The target was an HTH iclR-type domain-containing protein from candidate division MSBL1, possibly a single domain of it.

Target sequence (residues unprefixed): MDKVIDEVLGPLADDYSIRILAATRDDGKTVRKLSRELDIPIATCYRRVKELVDANLLEVVDKKLTQEGKRATVLRTNVSFLQVSFEFEDRELKISIEPSEE

Starting antibody Fv (heavy chain H:, light chain L:, each numbered sequentially): VH: QVQLQESGPGLVKPSETLSVTCTVSGGSVAFRWYAWGWIRQPPGKGLEWIGSITLIVGPNYNPSLKSRVTISVDTSKNQFSLKLSSVTAADTAVYYCARGNFIIVIRRGIDVLIYFNHWGQGTLVTVSS VL: DIQMTQSPSTLSASVGDSVTITCRASQSISDYLAWYQQKPGKAPKLLIYKASTLQSGVPSRFSGSGSGTEFTLTISSLQPDDFATYYCQQYYSSPTTFGQGTKLEIK

This is the structural model for those sequences.
């Protein structure tokens, strides 16, 4: 299996991952907030967030002190454009990812 | 903001290896969704793409430079480098490093289509005895 | 390799003019074309990608059009800062290639 397909298309084919990316487009959010808002089990949400950070599709933009005195990471998508297209007659797959402005 | 800075020897003797390093600040060479490229411009002439590297696909080189080219990434120093072996006077040029956005196209193989939106200032490398 | 041919090689114009530079590809490149501006002693600067999409921070007096084999860069209401050399680049297939450049000079 081509490493490109696994590392690029894998996260994009996952429903939880897509919903996390969409939910962090405007505002940074903590994993707990994402779990609550998207109704994703907390352990699963942590795993998906880690996978998205490792793939550079999500980034840590802040750390907040919780009421319990712990630091919670705030996460935001670092891409502004994602497109996957198939051209059936040419059998051509295109993958376009544009990072957010710095 | 991302900044790219070339550093190199300025003068290289014929038949030796030209080596230029690009130091990146305000961003990471380990970021998956940028391409890191080398483009050169002989004095008074146009632009020639030497090659590029992405973490996802690896290096891609201009066939016109044959197998004289090696592009590598050093993530610990946040740098990427060019080596061009067996140089002649025709290799005298300003060497630019650049960062680009890319599109992956899977057809019969994998192509990476790149345009370059951030460039270093360039460094002149002269090949002379 | 896809050859990119620019015309004209040199263009003279005055501040306030509108000018058009043409880039022709030796085969269809769809809309995978970028335009760059280069001033003497400086690196190229991306102006336009995907034939017509303006790079962030580039003035709206720059515009691009075309697809397939013929492309244009139009600069309306020339400013003194616009006198430079302009290059097109195809990024449809490897190796990516540039046009030979068009020098825009003050009249």
């Amino acid at each position: 299996m081509d490493k490109v397909i696994d590392e690029v298309l894998g996260p994009l084919a996952d429903d939880y991952s897509i919903r996390i990316l969409a939910a962090t487009r405007d505002d940074g959010k903590t994993v707990r907030k994402l779990s609550r808002e998207l109704d994703i089990p907390i352990a699963t949400c942590y795993r998906r967030v880690k996978e998205l950070v490792d793939a550079n599709l999500l980034e840590v933009v802040d750390k907040k002190l919780t009421q319990e005195g712990k630091r919670a990471t705030v996460l935001r998508t670092n891409v502004s454009f994602l497109q996957v297209s198939f051209e059936f007659e040419d059998r051509e797959l295109k993958i376009s990812i544009e990072p957010s402005e710095e | 903001q991302v900044q790219l800075q070339e550093s190199g020897p300025g003068l290289v003797k014929p038949s030796e290896t030209l080596s230029v390093t690009c130091t990146v600040s305000g961003g990471s060479v380990a970021f998956r969704w940028y391409a890191w490229g080398w483009i050169r411009q002989p004095p008074g002439k146009g632009l020639e793409w030497i090659g590029s590297i992405t973490l996802i696909v690896g290096p891609n080189y201009n066939p016109s430079l044959k197998s004289r080219v090696t592009i590598s990434v050093d993530t610990s120093k946040n740098q990427f480098s060019l080596k061009l072996s067996s140089v002649t006077a025709a290799d005298t040029a300003v060497y630019y490093c650049a960062r680009g956005n890319f599109i992956i196209v899977i057809r019969r193989g994998i192509d990476v289509l790149i345009y370059f939106n951030h460039w270093g200032q360039g460094t002149l490398v002269t090949v002379s005895s | 390799d896809i050859q990119m041919t620019q015309s004209p090689s040199t263009l003279s114009a005055s501040v306030g003019d509108s000018v058009t530079i043409t880039c022709r590809a030796s085969q269809s490149i769809s809309d995978y074309l970028a335009w760059y501006q280069q001033k003497p002693g400086k690196a190229p600067k991306l102006l336009i990608y995907k034939a017509s999409t303006l790079q962030s921070g580039v003035p709206s007096r720059f515009s691009g059009s075309g697809s397939g084999t013929e492309f244009t860069l139009t600069i309306s209401s020339l400013q003194p800062d616009d006198f430079a050399t302009y290059y097109c680049q195809q990024y449809y297939s490897s190796p990516t290639t540039f046009g030979q450049g068009t020098k825009l000079e003050i009249k």

All structures here were computer models, and every binding outcome was predicted from them rather than measured.

## Candidate 1: H:Y34L and H:R107S

H:Y34, in CDR-H1, rested against P99, while H:R107, in CDR-H3, lay along E92 and formed a salt bridge with it. With both replaced, the candidate scored far below the starting design, which remained the running best. The model could not place the binder reliably, so the new contacts were unknown. Losing the aromatic ring, the charge pair or both may have been responsible.

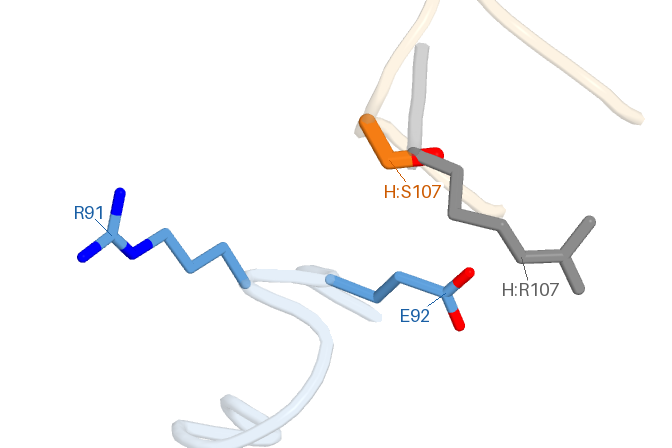
H:R107S near R91 and E92, with the old side chain gray, the new one orange and target residues blue. Here and below, any dashes link polar atoms that lie close in one sampled model; a bond that most other predictions lack is treated as absent in the text.

## Candidate 2: H:G26L and L:Y32E

H:G26 in CDR-H1 only grazed E102, and L:Y32 in CDR-L1 hydrogen-bonded to K94. The pair scored above the running best and was carried forward. H:L26 made no lasting contact, but L:E32 formed a salt bridge with K94. Giving that lysine an oppositely charged partner was the likelier benefit, though neither edit was tested alone.

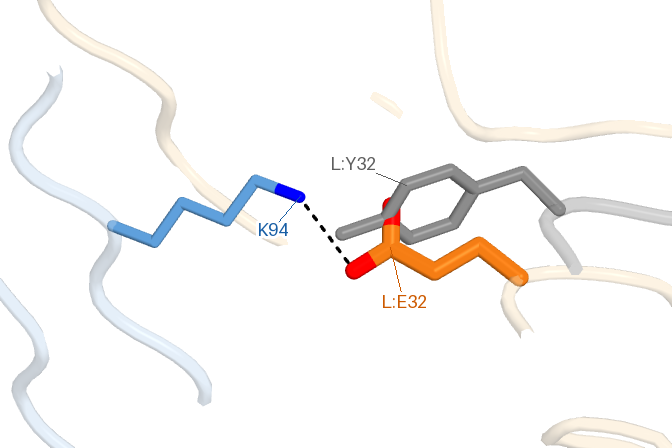
L:Y32E beside target K94.

## Candidate 3: H:G109Y and L:Y92R

H:G109 in CDR-H3 had no steady partner, and L:Y92 in CDR-L3 brushed K94. The result was level with the running best, so neither edit was kept. H:Y109 found nothing to hold. L:R92 made salt bridges with D90 and E92 but also sat near the positive K94, so attraction and repulsion may have canceled.

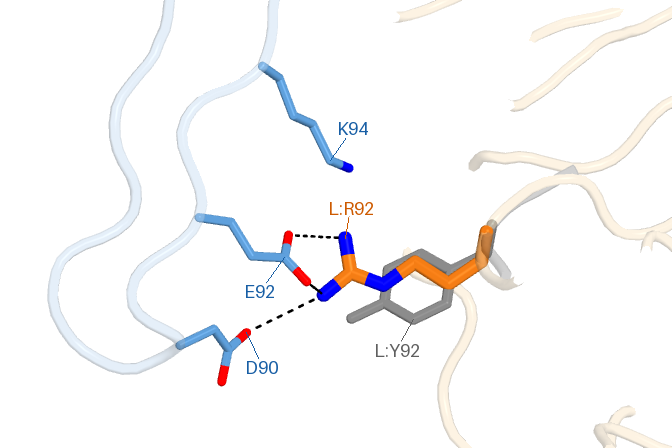
L:Y92R with D90, E92 and K94.

## Candidate 4: H:A35G and H:F102I

H:A35 in CDR-H1 had no regular target contact, while H:F102 in CDR-H3 skimmed the strand residues I95, S96 and I97. Superior by the score, this candidate became the running best.

H:I102 packed against I97 and formed a backbone hydrogen bond with it. Isoleucine favors an extended backbone, which may have helped the loop pair with the strand. H:G35 stayed off the target, but an indirect contribution was possible. Elsewhere, L:Y49 gained a hydrogen bond to E98, while H:R32 and H:W33 gave up some contacts around A55 and N56.

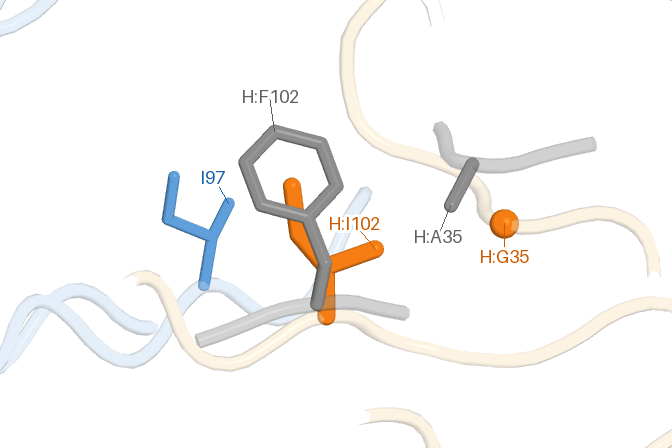
H:F102I and H:A35G, shown with I97.

## Candidate 5: H:W33Y and H:I110P

H:W33 in CDR-H1 lay against the hydrophobic V4, V8, L57 and I97 and hydrogen-bonded to the N56 backbone. H:I110 in CDR-H3 had no steady contact. Together the edits scored above the running best, and both were kept.

H:Y33 packed against V8, N56, L57 and I97, now bonding to the A55 backbone. H:P110 met M1, as did H:I56 and H:I104, and H:R32 reached V4. The smaller ring may have seated better, or proline may have steadied the loop.

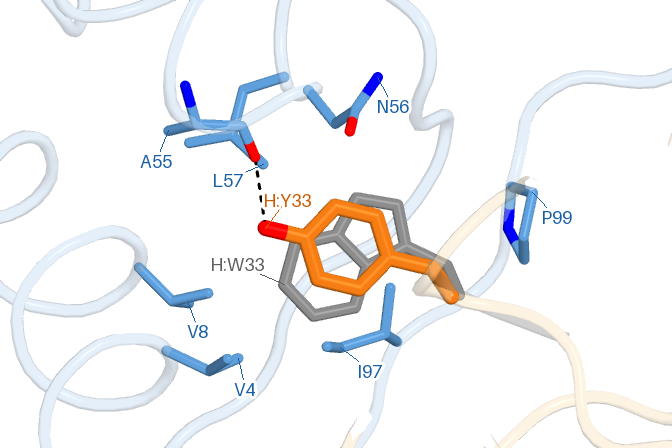
H:W33Y among V4, V8, A55, N56, L57, I97 and P99.

## Candidate 6: H:I56L and H:D111L

H:I56 in CDR-H2 touched both M1 and V4, and H:D111 in CDR-H3 made glancing contact with M1. This pair was inferior by the score and was dropped. H:L56 kept V4 but lost M1, and H:L111 found no partner. Leucine branches farther from the backbone than isoleucine and may have fitted the target's N-terminus less well.

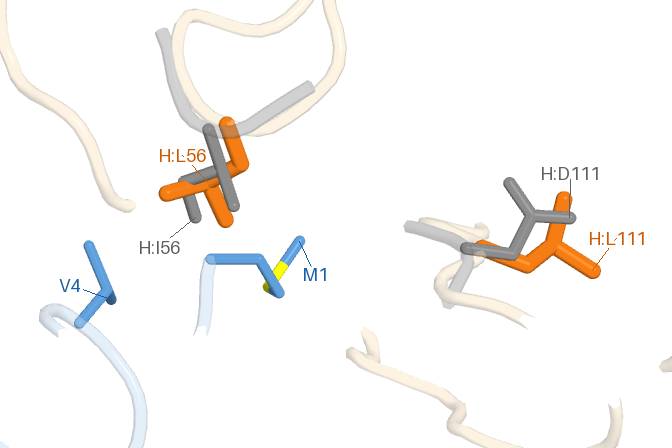
H:I56L and H:D111L near M1 and V4.

## Candidate 7: H:F31Y and H:Y33R

H:F31 in CDR-H1 sat against N56, N78 and P99, while H:Y33 covered the patch around V8, L57 and I97. The candidate fell far below the running best and was discarded. H:R33 left the patch for N78, P99 and a salt bridge with E59, and H:Y31 only brushed N56 and E59. A charged side chain probably suited the hydrophobic site poorly, and the new bridge did not rescue the design.

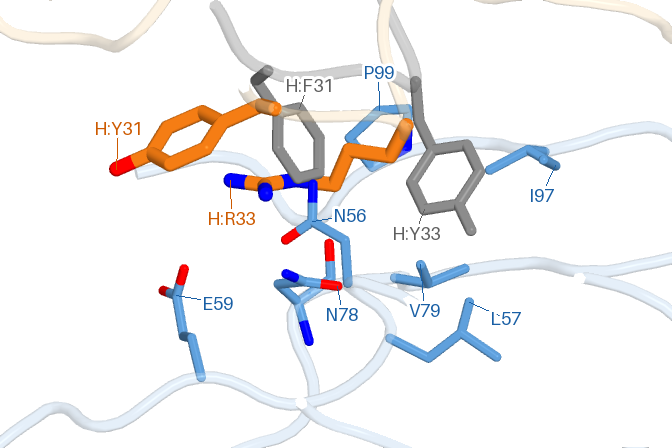
H:Y33R and H:F31Y with N56, L57, E59, N78, I97 and P99.

## Candidate 8: H:F31I and H:Y33L

These edits put aliphatic side chains in place of the same rings, H:F31 by N78 and P99 and H:Y33 by V8 and L57. By the score the result was far inferior, and the running best stood. H:I31 lost steady contact, while H:L33 shifted toward N78 and P99, retaining only I97 of its old partners. Hydrophobicity alone apparently could not replace the reach and flat shape of the rings.

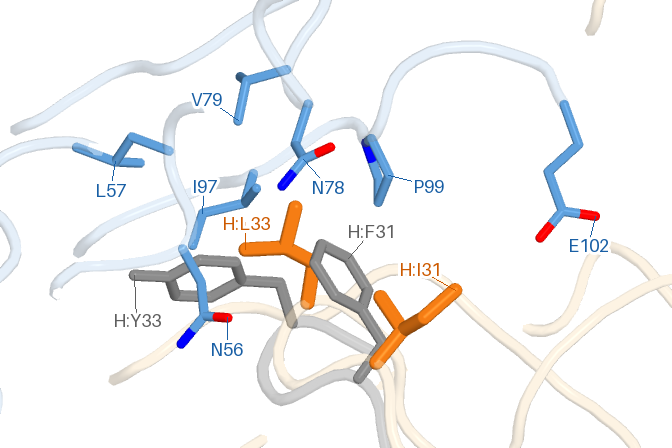
H:Y33L and H:F31I with N56, L57, N78, I97 and P99.

## Candidate 9: H:F31E and H:Y33F

An acid replaced the H:F31 ring that leaned on N56, N78 and P99, and H:Y33 lost the hydroxyl group from its ring beside A55. This combination scored far below the running best and was set aside. H:F33 stayed in the patch and added V79, but lacked the backbone bond to A55. H:E31 lost its packing and sat near the like-charged E102. That lost packing and repulsion seemed the larger problem, although the missing hydrogen bond could also have mattered.

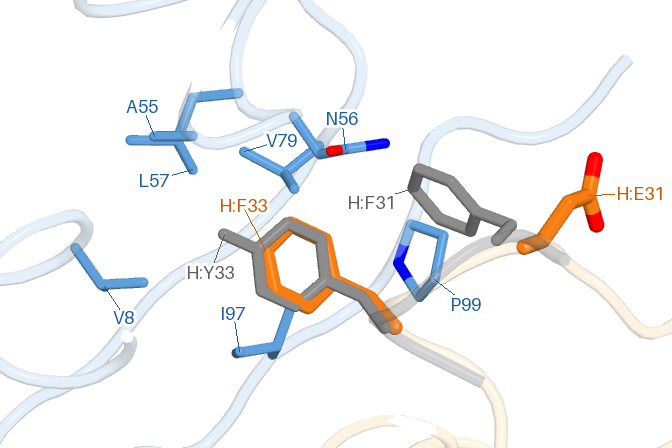
H:Y33F and H:F31E with V8, A55, N56, L57, V79 and I97.

## Candidate 10: H:L26I and H:F31Y

H:L26 was at most a fleeting neighbor of E102, and H:F31 lay against N56, N78 and P99. The score was essentially unchanged, leaving the running best in place. H:I26 made no steady contact. H:Y31 preserved the packing and added hydrogen bonds to N78 and the N56 backbone, perhaps merely replacing bonds to water. This tolerance of tyrosine pointed to H:Y33R as the main problem in candidate 7.

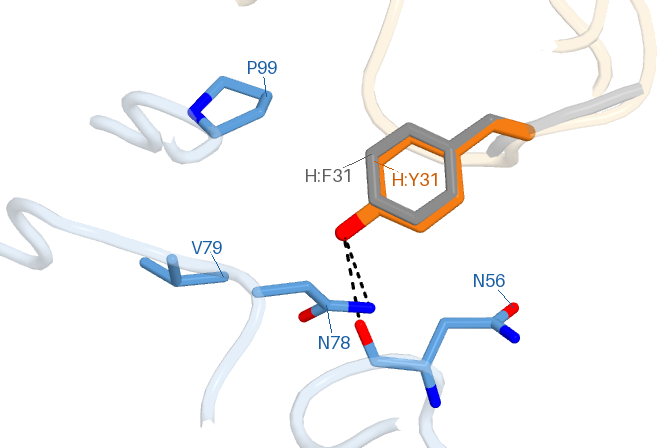
H:F31Y beside N56, N78, V79 and P99.

## Candidate 11: H:R32K and H:I103F

H:R32 in CDR-H1 touched V4 and formed a salt bridge with E7, while H:I103 in CDR-H3 rested on K94. The edits scored below the running best and were not retained. H:K32 kept the bridge but traded V4 for N56. H:F103 touched both K94 and S96, yet its neighbor H:I102 lost the backbone bond to I97. Disturbed strand pairing or poorer helix contact could explain the decline.

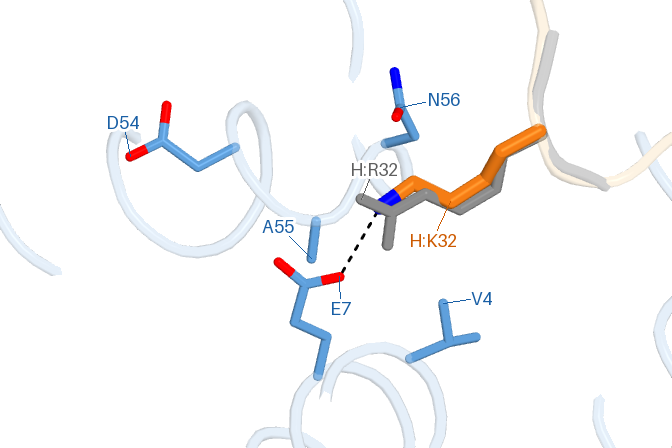
H:R32K with V4, E7, D54, A55 and N56.

## Candidate 12: H:N101L and H:P110S

Both sites lay in CDR-H3, where H:N101 lightly touched I97, E98 and P99, and H:P110 packed against M1. The candidate proved far inferior by the score and was rejected. H:L101 remained marginal and H:S110 still met M1, so their own contacts explained little. However, the H:I102 backbone bond to I97 disappeared and H:I104 lost M1, suggesting a change in loop shape.

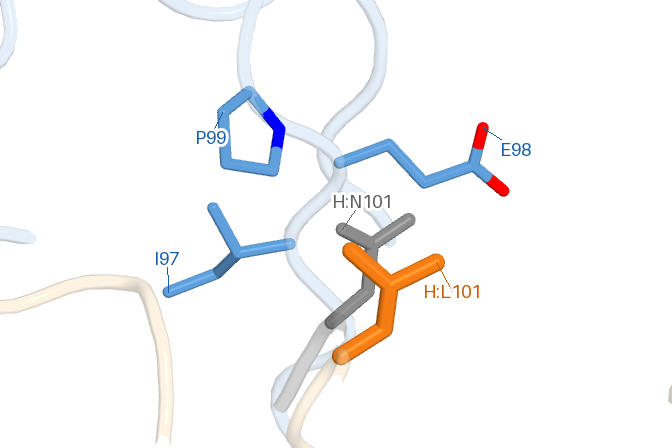
H:N101L near I97, E98 and P99.

## Candidate 13: H:I104L and H:P110V

H:I104 in CDR-H3 bonded backbone to backbone with I95 while its side chain touched M1 and I5. H:P110 also contacted M1. The running best scored above this pair and stayed. H:L104 kept the backbone bond but packed against I95 instead of M1 and I5, and H:V110 retained M1. The cost may have come from that redirected side chain or from losing proline's rigidity.

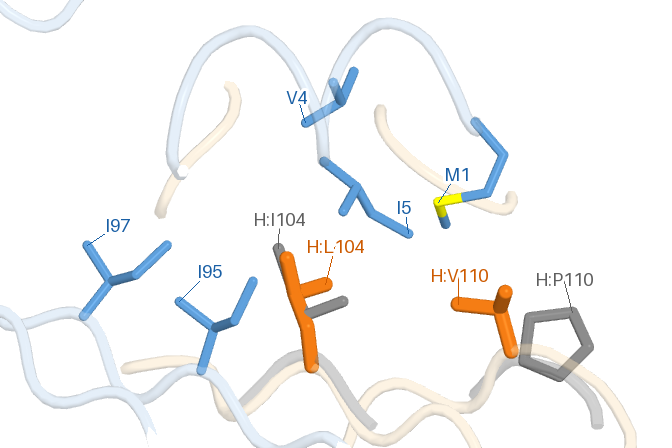
H:I104L and H:P110V with M1, V4, I5, I95 and I97.

## Candidate 14: H:Y33G and H:P110V

Glycine removed the H:Y33 side chain from V8, N56, L57 and I97, and valine again replaced the proline beside M1. The outcome was far below the running best, and neither edit survived. H:G33 only skimmed I97 and P99, H:V110 came away from M1, and H:F31 and H:R32 lost contacts too. Since H:P110V had appeared in the milder decline of candidate 13, the vacated patch was probably the main cause.

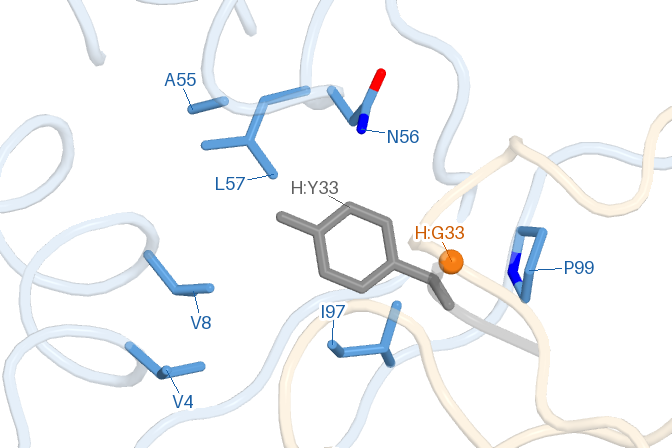
H:Y33G with V4, V8, A55, N56, L57, I97 and P99.

## Candidate 15: H:Y34V and H:I104W

H:Y34 packed against P99 and hydrogen-bonded to E102, while H:I104 touched M1 and I5 and paired with the I95 backbone. Far inferior by the score, this candidate left the running best unchanged.

H:V34 kept P99 but could not bond to E102. H:W104 spread across M1, V4, V8, I95 and I97, yet H:I102 lost its backbone bond to I97, so the bulky ring may have crowded the loop. Candidate 1 had also replaced H:Y34 and fared badly, hinting that this tyrosine mattered.

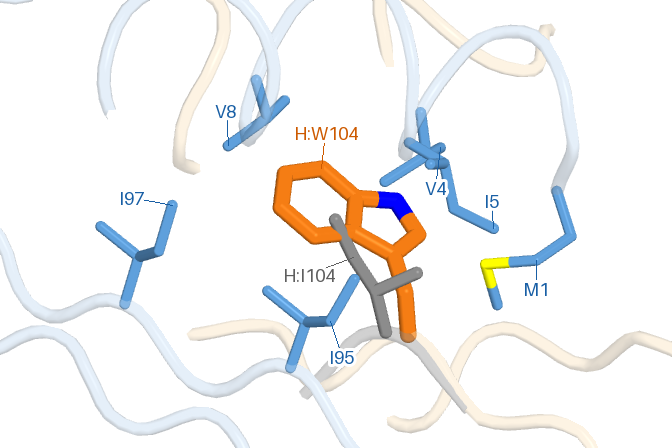
H:I104W among M1, V4, I5, V8, I95 and I97.

## What the predictions favored

The best design was candidate 5, carrying H:G26L, H:W33Y, H:A35G, H:F102I, H:I110P and L:Y32E. It scored far above the start, with a confidently modeled interface.

Final sequence: VH: QVQLQESGPGLVKPSETLSVTCTVSLGSVAFRYYGWGWIRQPPGKGLEWIGSITLIVGPNYNPSLKSRVTISVDTSKNQFSLKLSSVTAADTAVYYCARGNIIIVIRRGPDVLIYFNHWGQGTLVTVSS VL: DIQMTQSPSTLSASVGDSVTITCRASQSISDELAWYQQKPGKAPKLLIYKASTLQSGVPSRFSGSGSGTEFTLTISSLQPDDFATYYCQQYYSSPTTFGQGTKLEIK

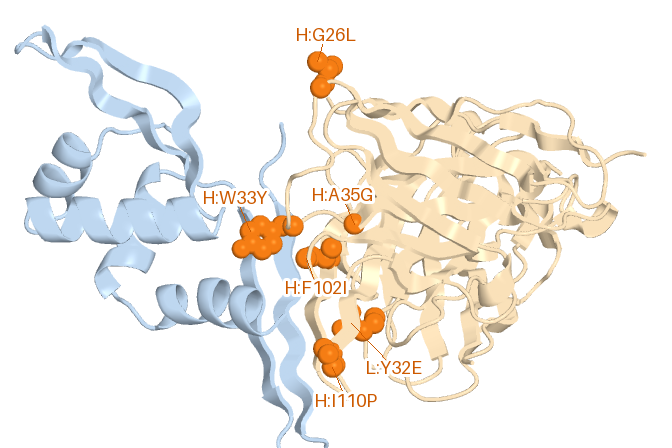
The final complex, with the target pale blue, the binder pale orange and changed side chains as orange spheres.

The predictions favored a CDR-H3 that paired with the target's strand, with isoleucines at H:102, H:104 and H:106 making backbone bonds to I97, I95 and L93. They also favored aromatics in CDR-H1: phenylalanine or tyrosine at H:31 against N78 and P99, tyrosine at H:33 on the V8, L57 and I97 patch, and tyrosine at H:34 by P99 and E102. H:I56 and H:P110 covered M1.

Around this core, the best model matched charges, placing H:R32 at E7, H:R99 at E102, H:R107 at E92, and L:D31 and L:E32 at K94.

Because edits came in pairs, the warnings were inferences. The predictions argued against small or charged residues at H:31 and H:33, replacing H:Y34, putting an acid near E102, and adding bulk that unsettled the strand pairing. Extra contacts did not by themselves improve predicted binding.